A binder to the FimD/PapC C-terminal domain-containing protein from Morganellaceae must cover a surface made largely of β-strands, where aromatic and aliphatic side chains lie among charged groups and backbone atoms. The problem is to bury the nonpolar parts without stranding the polar ones. The binder here is a nanobody, numbered sequentially rather than by an antibody scheme. All structures, and whether each change helps or hurts binding, come from computation without experimental confirmation.

Target sequence: MLKGEKAFAIIRLADNSYPPFGSIISNAKGRELGIISDDGFAWLTGINPNEEIRVSWGAEQQCVAKLPNKIEPSNKILLLCEK

Starting nanobody: QVQLVETGGGLVQAGGSLRLSCAASGNIFGFHLMGWFRQAPGKQRELVAAIKLDGTIKYADSVKGRFTISRDNTKGSVYLQMNSLKPEDTAVYYCAALEFYSPLNPSIYWGRGTQVTVSS

Here is the predicted structure of the unmutated complex.
């Protein structure tokens, strides 16, 4: 049985831009959850409600977002990712 | 089932070069995105370089000018030429590929990694 849930997400930065393609998404324990494709779009796996995620494309090029308290896989989750 | 296999890792002195290769099983061509990621002991996995099917490339700032990513869409392969290696480049390097036919069946594939060790 796979731990965690799955969902599509659209990840935006504070200025309404998005992380570049190839950015890696991980949890606080370092487990990879997904990779950013075009337009901030990502398929996330192994996620949990209210969990903090980190999106990174370099050492000083990171941001953090919080997953919602309810994960609904039928709709894309919009996540504000803050530096 | 897609399997990614990395080759080309090893021990090299600082200033040296290595070329990593990643081959996909089953001759799957046209991955939307392929890339190289690395993980040093006690650190999180980080982007090194990514390349889209159309040839658009993203490098991490720490490797720009030293590393070159390329892909061969006829072989479903991706390569990483690593020049001017530094001890801080020491890590396990992982190949990844993304296949987004539709939102209904996205896939992310990871290789098992190849060790790169740069001695001072």
């Amino acid at each position: 049985m796979l731990k965690g849930e799955k969902a599509f997400a659209i990840i935006r930065l504070a200025d309404n831009s998005y992380p570049p393609f190839g950015s890696i998404i991980s949890n606080a324990k370092g487990r990879e959850l997904g990779i950013i494709s075009d337009d901030g779009f990502a398929w996330l796996t192994g996620i949990n409600p209210n969990e903090e995620i980190r999106v990174s494309w370099g050492a000083e090029q990171q941001c953090v977002a919080k997953l919602p308290n309810k994960i609904e896989p039928s709709n894309k989750i919009l996540l504000l990712c803050e530096k | 089932q897609v399997q990614l296999v990395e080759t080309g890792g090893g021990l090299v002195q600082a200033g040296g070069s290595l070329r990593l290769s990643c081959a996909a099983s089953g001759n799957i061509f046209g991955f939307h995105l392929m890339g190289w990621f690395r993980q040093a002991p006690g650190k999180q996995r980080e982007l090194v370089a990514a390349i889209k099917l159309d040839g658009t490339i993203k490098y991490a700032d720490s490797v720009k000018g030293r590393f070159t990513i390329s892909r061969d869409n006829t072989k479903g392969s991706v390569y990483l030429q690593m020049n001017s290696l530094k001890p801080e480049d020491t890590a396990v390097y992982y190949c990844a590929a993304l296949e987004f036919y539709s939102p209904l069946n996205p896939s992310i594939y990871w290789g098992r990694g190849t060790q790169v060790t740069v001695s001072s």

Each step modifies the baseline, the best design up to that point. Replaced residues always belong to the nanobody.

The first step combines Thr56→Lys in CDR2, where threonine rests on target Phe21, with Pro103→Glu in CDR3, where proline grazes target Phe8. The pair is predicted to be beneficial and enters the baseline. Lys56 keeps the ring contact, while Glu103 lies against target Phe8 and forms a salt bridge with target Lys76. That charge pairing may help, but neither replacement is isolated.

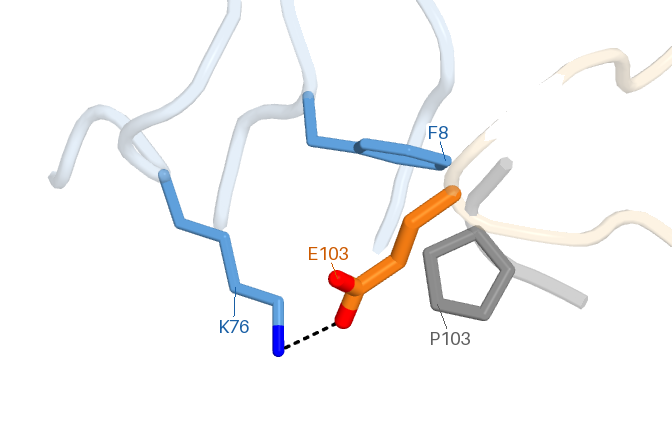
Pro103→Glu with target Phe8 and Lys76, showing the old side chain in gray, the new one in orange and target residues in blue. Each close-up shows one of several predicted models, with close polar atoms joined by dashes; only those that persist from model to model count as bonds in the text.

Leu33→Ile alters a CDR1 residue that contacts target Phe21. The variant is expected to be a much weaker binder and is discarded. It cannot be placed reliably on the target, so contacts offer no explanation, although branching closer to the backbone may fit poorly here.

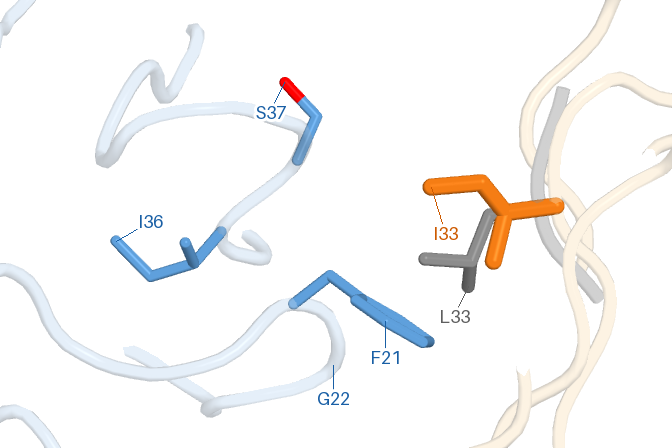
Leu33→Ile, overlaid on the earlier design's pose, with target Phe21, Gly22, Ile36 and Ser37.

Lys58→Asn in CDR2 accompanies Ile108→Leu in CDR3. The lysine touches target Pro20 and Phe21, and the isoleucine target Gly34 and Ile35. A stronger binder is expected, and both replacements are kept. Both sets of contacts persist, and Asn58 adds a hydrogen bond to the backbone of target Phe21. A short amide plausibly suits this loop, though Leu108 may also contribute.

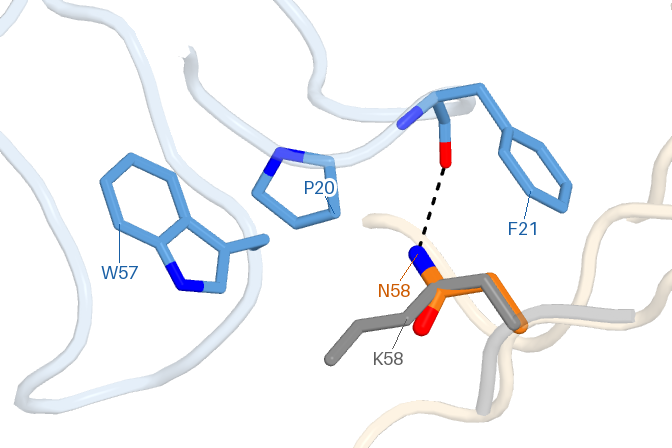
Lys58→Asn with target Pro20, Phe21 and Trp57.

Asn105→Asp changes a CDR3 residue with no lasting contact to the target. The predicted effect is neutral, and the baseline stands. Aspartate also stays clear, so its charge probably matters little.

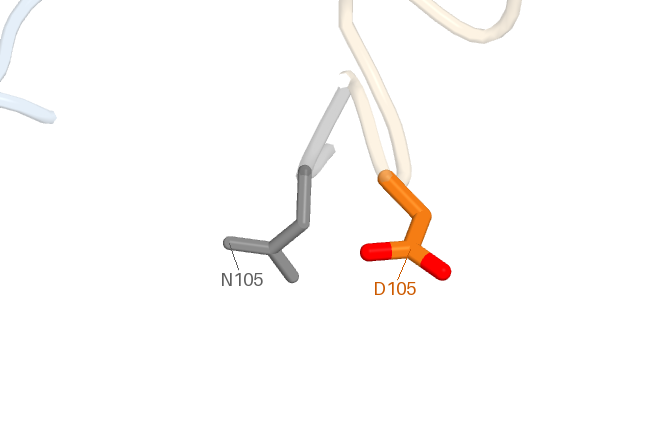
Asn105→Asp, with no target residue near enough to draw.

In CDR1, His32→Ser and Leu33→Asn replace a hydrogen-bond partner of target Asp38 and a neighbor of target Phe21. This step is predicted to be strongly deleterious and is dropped. Ser32 disengages, while Asn33 touches target Phe21 and takes over bonding to target Asp38. Nanobody Gln44, Leu47 and Lys56 also lose contacts. The relocated bond apparently cannot make up for losing histidine and leucine together.

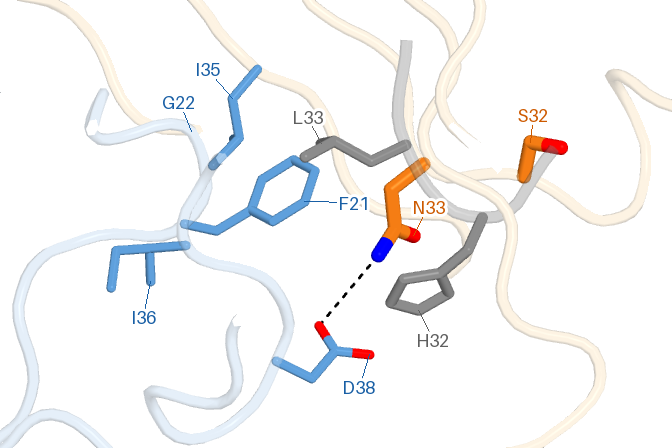
Leu33→Asn and His32→Ser with target Phe21, Gly22, Ile35, Ile36 and Asp38.

Ala50→Tyr in CDR2 is paired with Leu98→Thr in CDR3. The alanine sits against target Phe21, and the leucine brushes target Ser37. Predicted binding is far weaker, so neither is retained. No dependable complex emerges. Tyrosine may overfill the space beside the target's ring, but the loss of leucine could also be responsible.

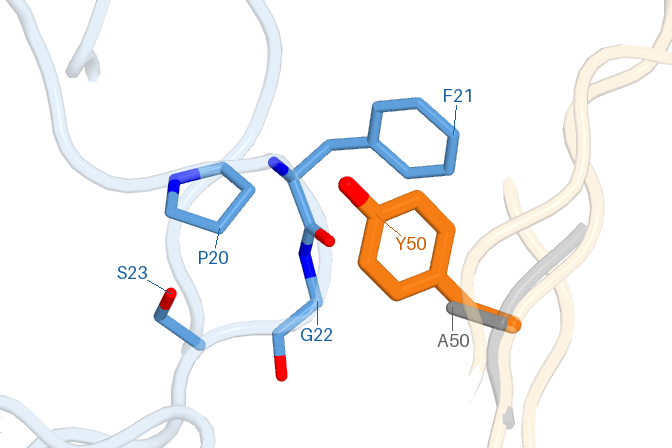
Ala50→Tyr, overlaid on the earlier design's pose, with target Pro20, Phe21, Gly22 and Ser23.

Asn58→His replaces the amide that touches target Pro20 and Phe21 and bonds to the latter's backbone. It is predicted to be deleterious, and asparagine stays. Histidine touches both residues but lacks the hydrogen bond, suggesting that its ring presents polar atoms less suitably.

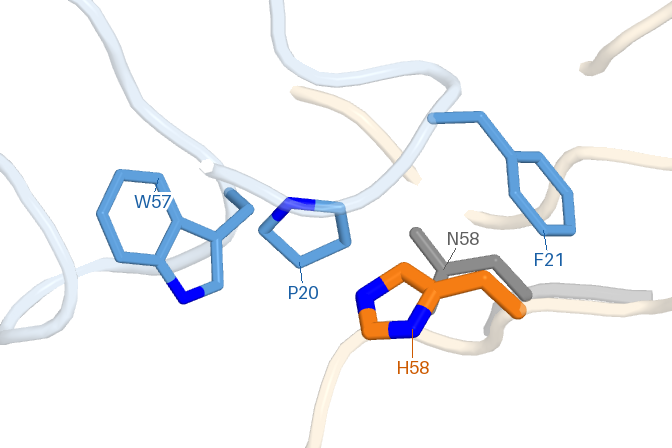
Asn58→His with target Pro20, Phe21 and Trp57.

Asn58→Arg changes the same residue, alongside Phe100→Val at a CDR3 position with no persistent target contact. The result is expected to be a weaker binder and is set aside. Val100 remains unengaged. Arg58 preserves the contacts and backbone bond, but framework Leu47 parts from target Trp57. The bond alone is therefore probably not enough, and arginine's bulk may matter, although valine's share is unknown.

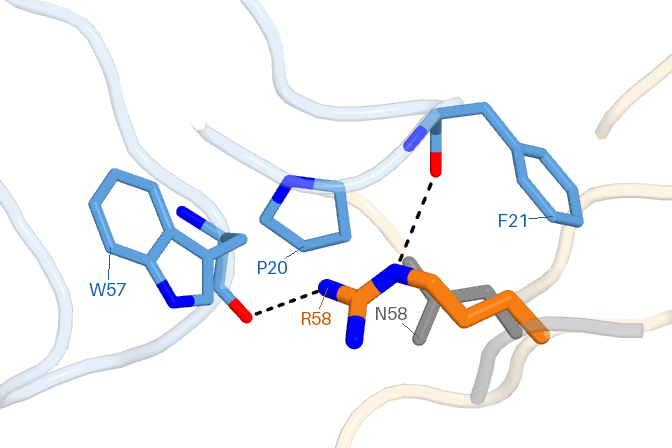
Asn58→Arg with target Pro20, Phe21 and Trp57.

Leu108→Asn puts an amide where leucine contacts target Gly34 and Ile35. The replacement is predicted to be beneficial and joins the baseline. Asn108 gives up those contacts for a hydrogen bond to the backbone of target Trp43, while nanobody Leu98 now meets target Ile35. The design seems to gain a directional bond while keeping the nonpolar patch covered.

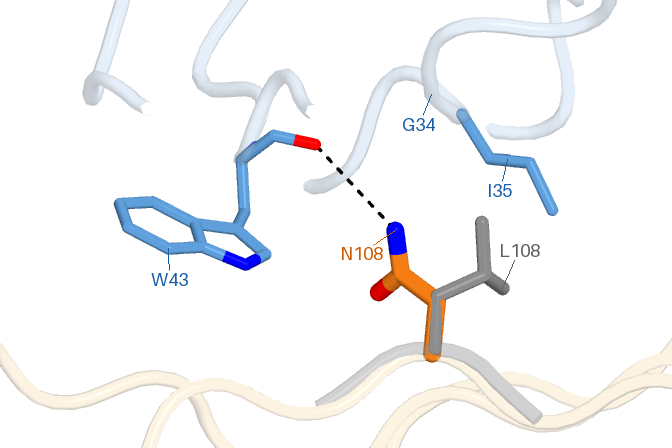
Leu108→Asn with target Gly34, Ile35 and Trp43.

Asn58→Arg, again at the backbone bond to target Phe21, is combined with Pro106→Ser, where the CDR3 proline lies against target Phe8 and Trp43. Weaker binding is expected, and the baseline is unchanged. Ser106 keeps both neighbors and bonds through its backbone to target Trp43, but Arg58 lacks asparagine's bond. Framework Arg45 gains a salt bridge to target Glu32, while Gln44, Leu47 and Asp61 lose their target contacts. These losses may outweigh the gains, with either replacement a possible cause.

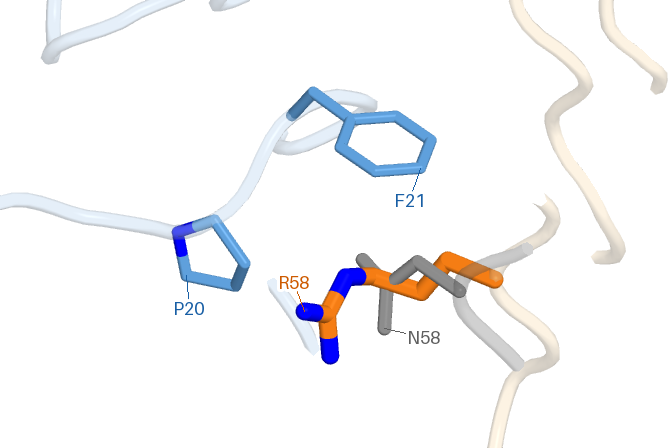
Asn58→Arg with target Pro20 and Phe21.

Ile57→Val shortens a CDR2 residue that only skims target Phe21. It is predicted to be neutral and is not adopted. Valine is equally peripheral, so the missing carbon probably buries little.

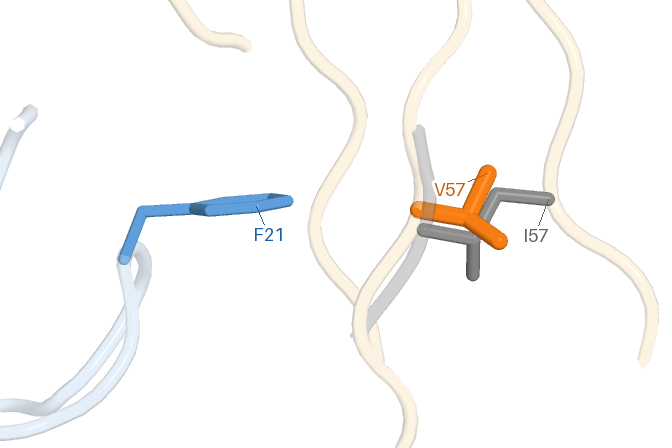
Ile57→Val with target Phe21.

Leu33→Ile and Asn58→Arg together change two neighbors of target Phe21, one nonpolar and one bonded to its backbone. The combination is predicted to be deleterious and is rejected. This time Ile33 can be placed, touching target Phe21 and Ser37, and Arg58 makes the backbone bond. Nanobody Leu47 leaves target Trp57, as in every Arg58 variant, which hints that the long side chain disturbs this region.

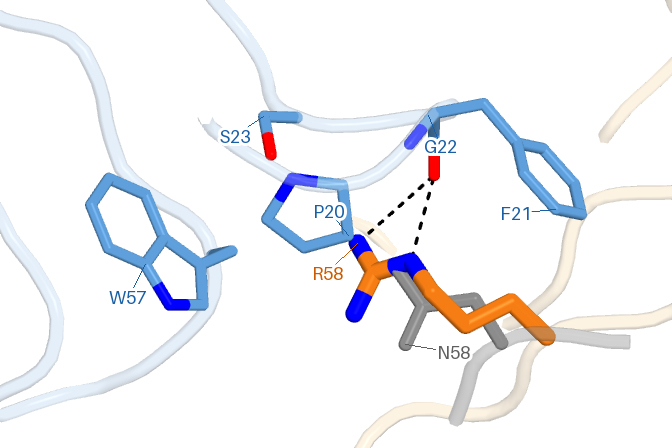
Asn58→Arg with target Pro20, Phe21, Gly22, Ser23 and Trp57.

Leu33→Ala and Lys56→Arg also replace two residues touching target Phe21. A much weaker binder is expected, and the baseline holds. Ala33 still reaches the ring, but Arg56 trades it for a salt bridge with target Asp38. The nanobody shifts, and its Gln44, Leu47 and Asp61 lose their contacts. Leucine's size and shape may help seat the binder, though arginine could also draw it out of position.

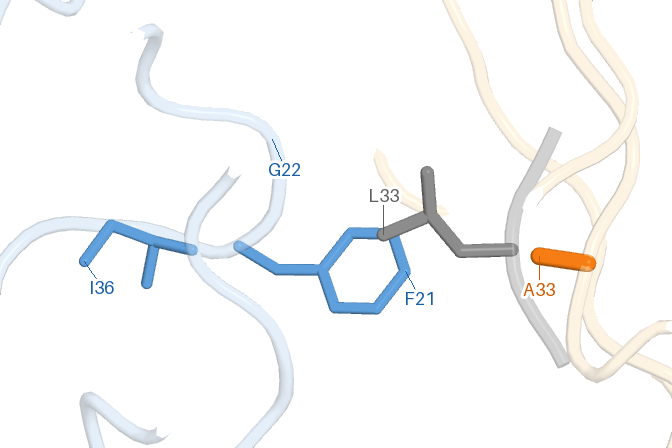
Leu33→Ala with target Phe21, Gly22 and Ile36.

Lys52→His in CDR2 comes with Ser102→Gly in CDR3. The lysine contacts target Phe21 and forms a salt bridge with target Asp38, while the serine grazes target Phe8. The prediction is deleterious, and both are dropped. His52 keeps the ring contact but offers the aspartate only a hydrogen bond. Gly102 disengages, and nanobody Tyr101 leaves target Ser37 and Phe41. Losing the charge pair is a likely cause, though glycine may also loosen the loop.

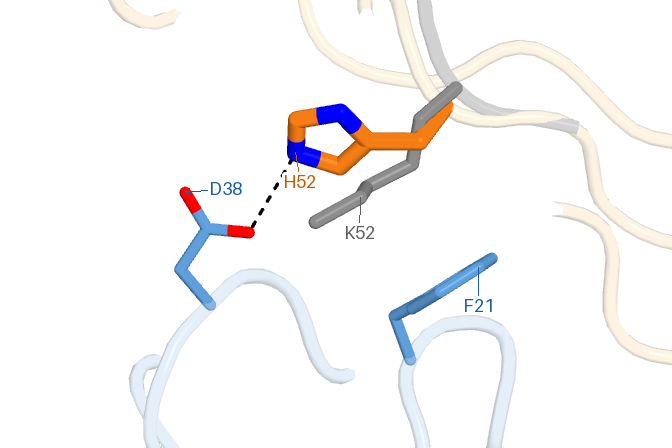
Lys52→His with target Phe21 and Asp38.

Ser102→Thr and Glu103→Asp alter two CDR3 residues that, in this baseline, only brush target Phe8. Predicted binding is essentially unchanged, so the baseline stays. Thr102 makes no lasting contact and Asp103 remains marginal, consistent with a tolerant edge of the interface.

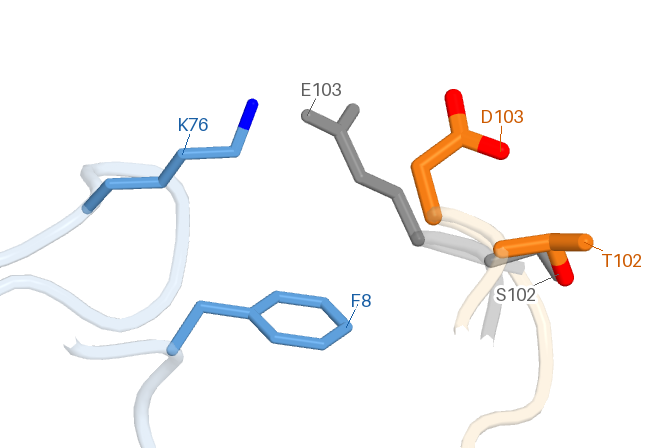
Glu103→Asp and Ser102→Thr with target Phe8 and Lys76.

Lys56→Ile and Ile57→Glu replace a full and a glancing contact with target Phe21, respectively. The pair is predicted to be neutral and is not kept. Both contacts remain as they were. In CDR3, Phe100 engages target Phe41 and Trp43 as Tyr101 withdraws, perhaps an even exchange.

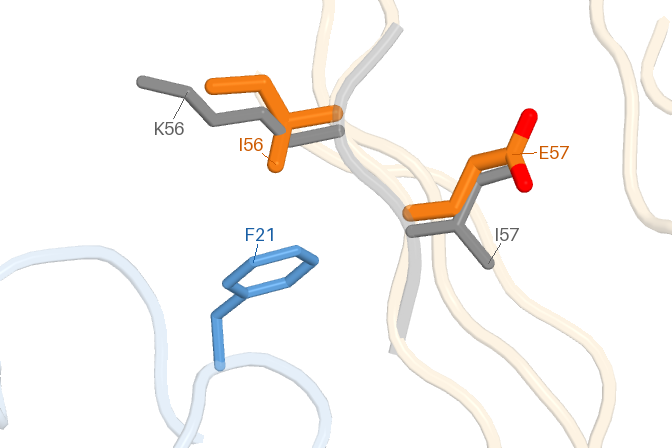
Lys56→Ile and Ile57→Glu with target Phe21.

Lys56→Tyr alone substitutes a ring for the lysine lying against target Phe21. The variant is expected to be neither stronger nor weaker, and lysine remains. Tyrosine keeps the contact, and the same exchange occurs in CDR3. Positive charge appears unnecessary at position 56.

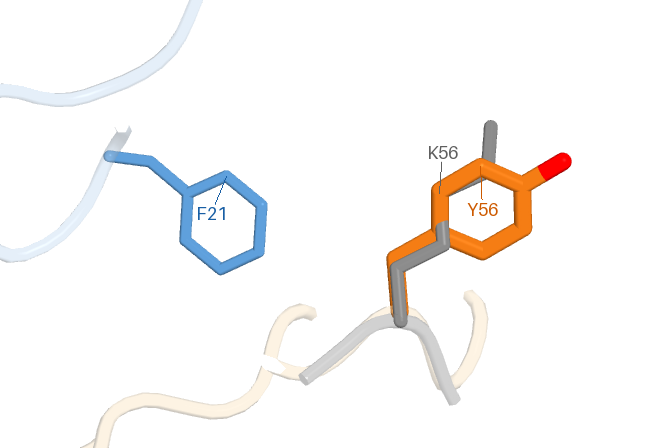
Lys56→Tyr with target Phe21.

Tyr101→Val removes a CDR3 ring that contacts target Ser37 and Phe41. This is predicted to be neutral and is not carried forward. Valine loses both contacts, suggesting that they contribute little.

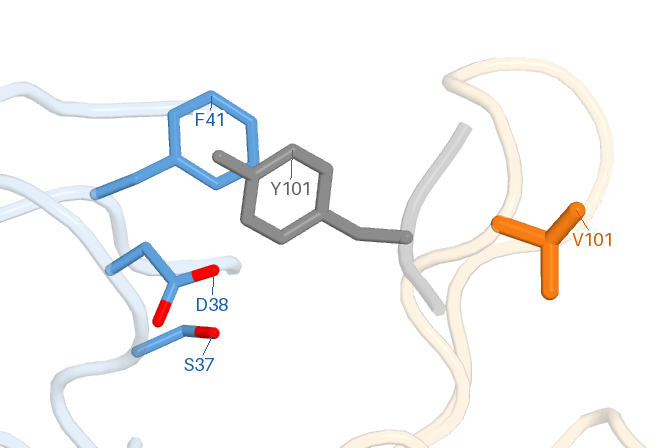
Tyr101→Val with target Ser37, Asp38 and Phe41.

The best design carries Thr56→Lys, Lys58→Asn, Pro103→Glu and Ile108→Asn, the last reached through leucine. It is expected to be a much stronger binder than the starting nanobody. Its interface is modelled with confidence, although the early salt bridge to target Lys76 is not among its contacts.

Final nanobody: QVQLVETGGGLVQAGGSLRLSCAASGNIFGFHLMGWFRQAPGKQRELVAAIKLDGKINYADSVKGRFTISRDNTKGSVYLQMNSLKPEDTAVYYCAALEFYSELNPSNYWGRGTQVTVSS

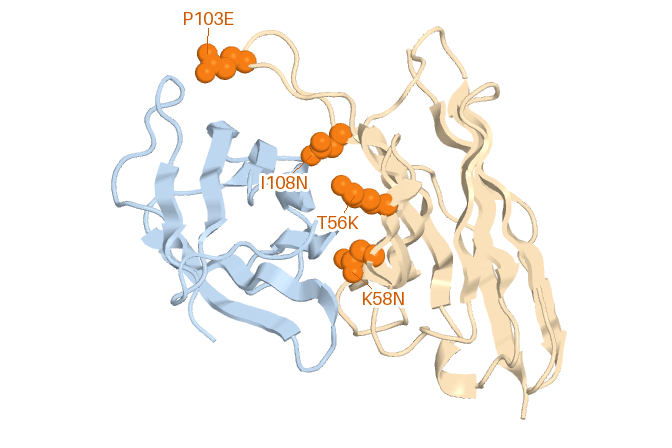
The final complex, with the target in pale blue, the nanobody in pale orange and side chains that differ from the start as orange spheres.

The predictions favor a binder that closely surrounds target Phe21, with leucine at position 33, probably a small residue at 50, and lysine at 52, which also pairs with target Asp38 alongside nanobody His32. They favor asparagines at 58 and 108, bonded to the backbones of target Phe21 and Trp43. Among these positions, only 33, 58 and 108 are tested singly. Nanobody Leu98 covers target Ile35, and Pro106 meets target Phe8 and Trp43. Framework Phe37, Leu47 and Trp110, never varied, supply nonpolar contact across target Gly22, Ile24, Ile35 and Trp57.

Positions 56, 57, 101, 102, 103 and 105 tolerate at least some replacements. The predictions argue against isoleucine, alanine or asparagine at 33, histidine or arginine at 58, and, more tentatively, bulk at 50 or loss of charge at 52. A new polar bond appears useful only when the surrounding fit is preserved.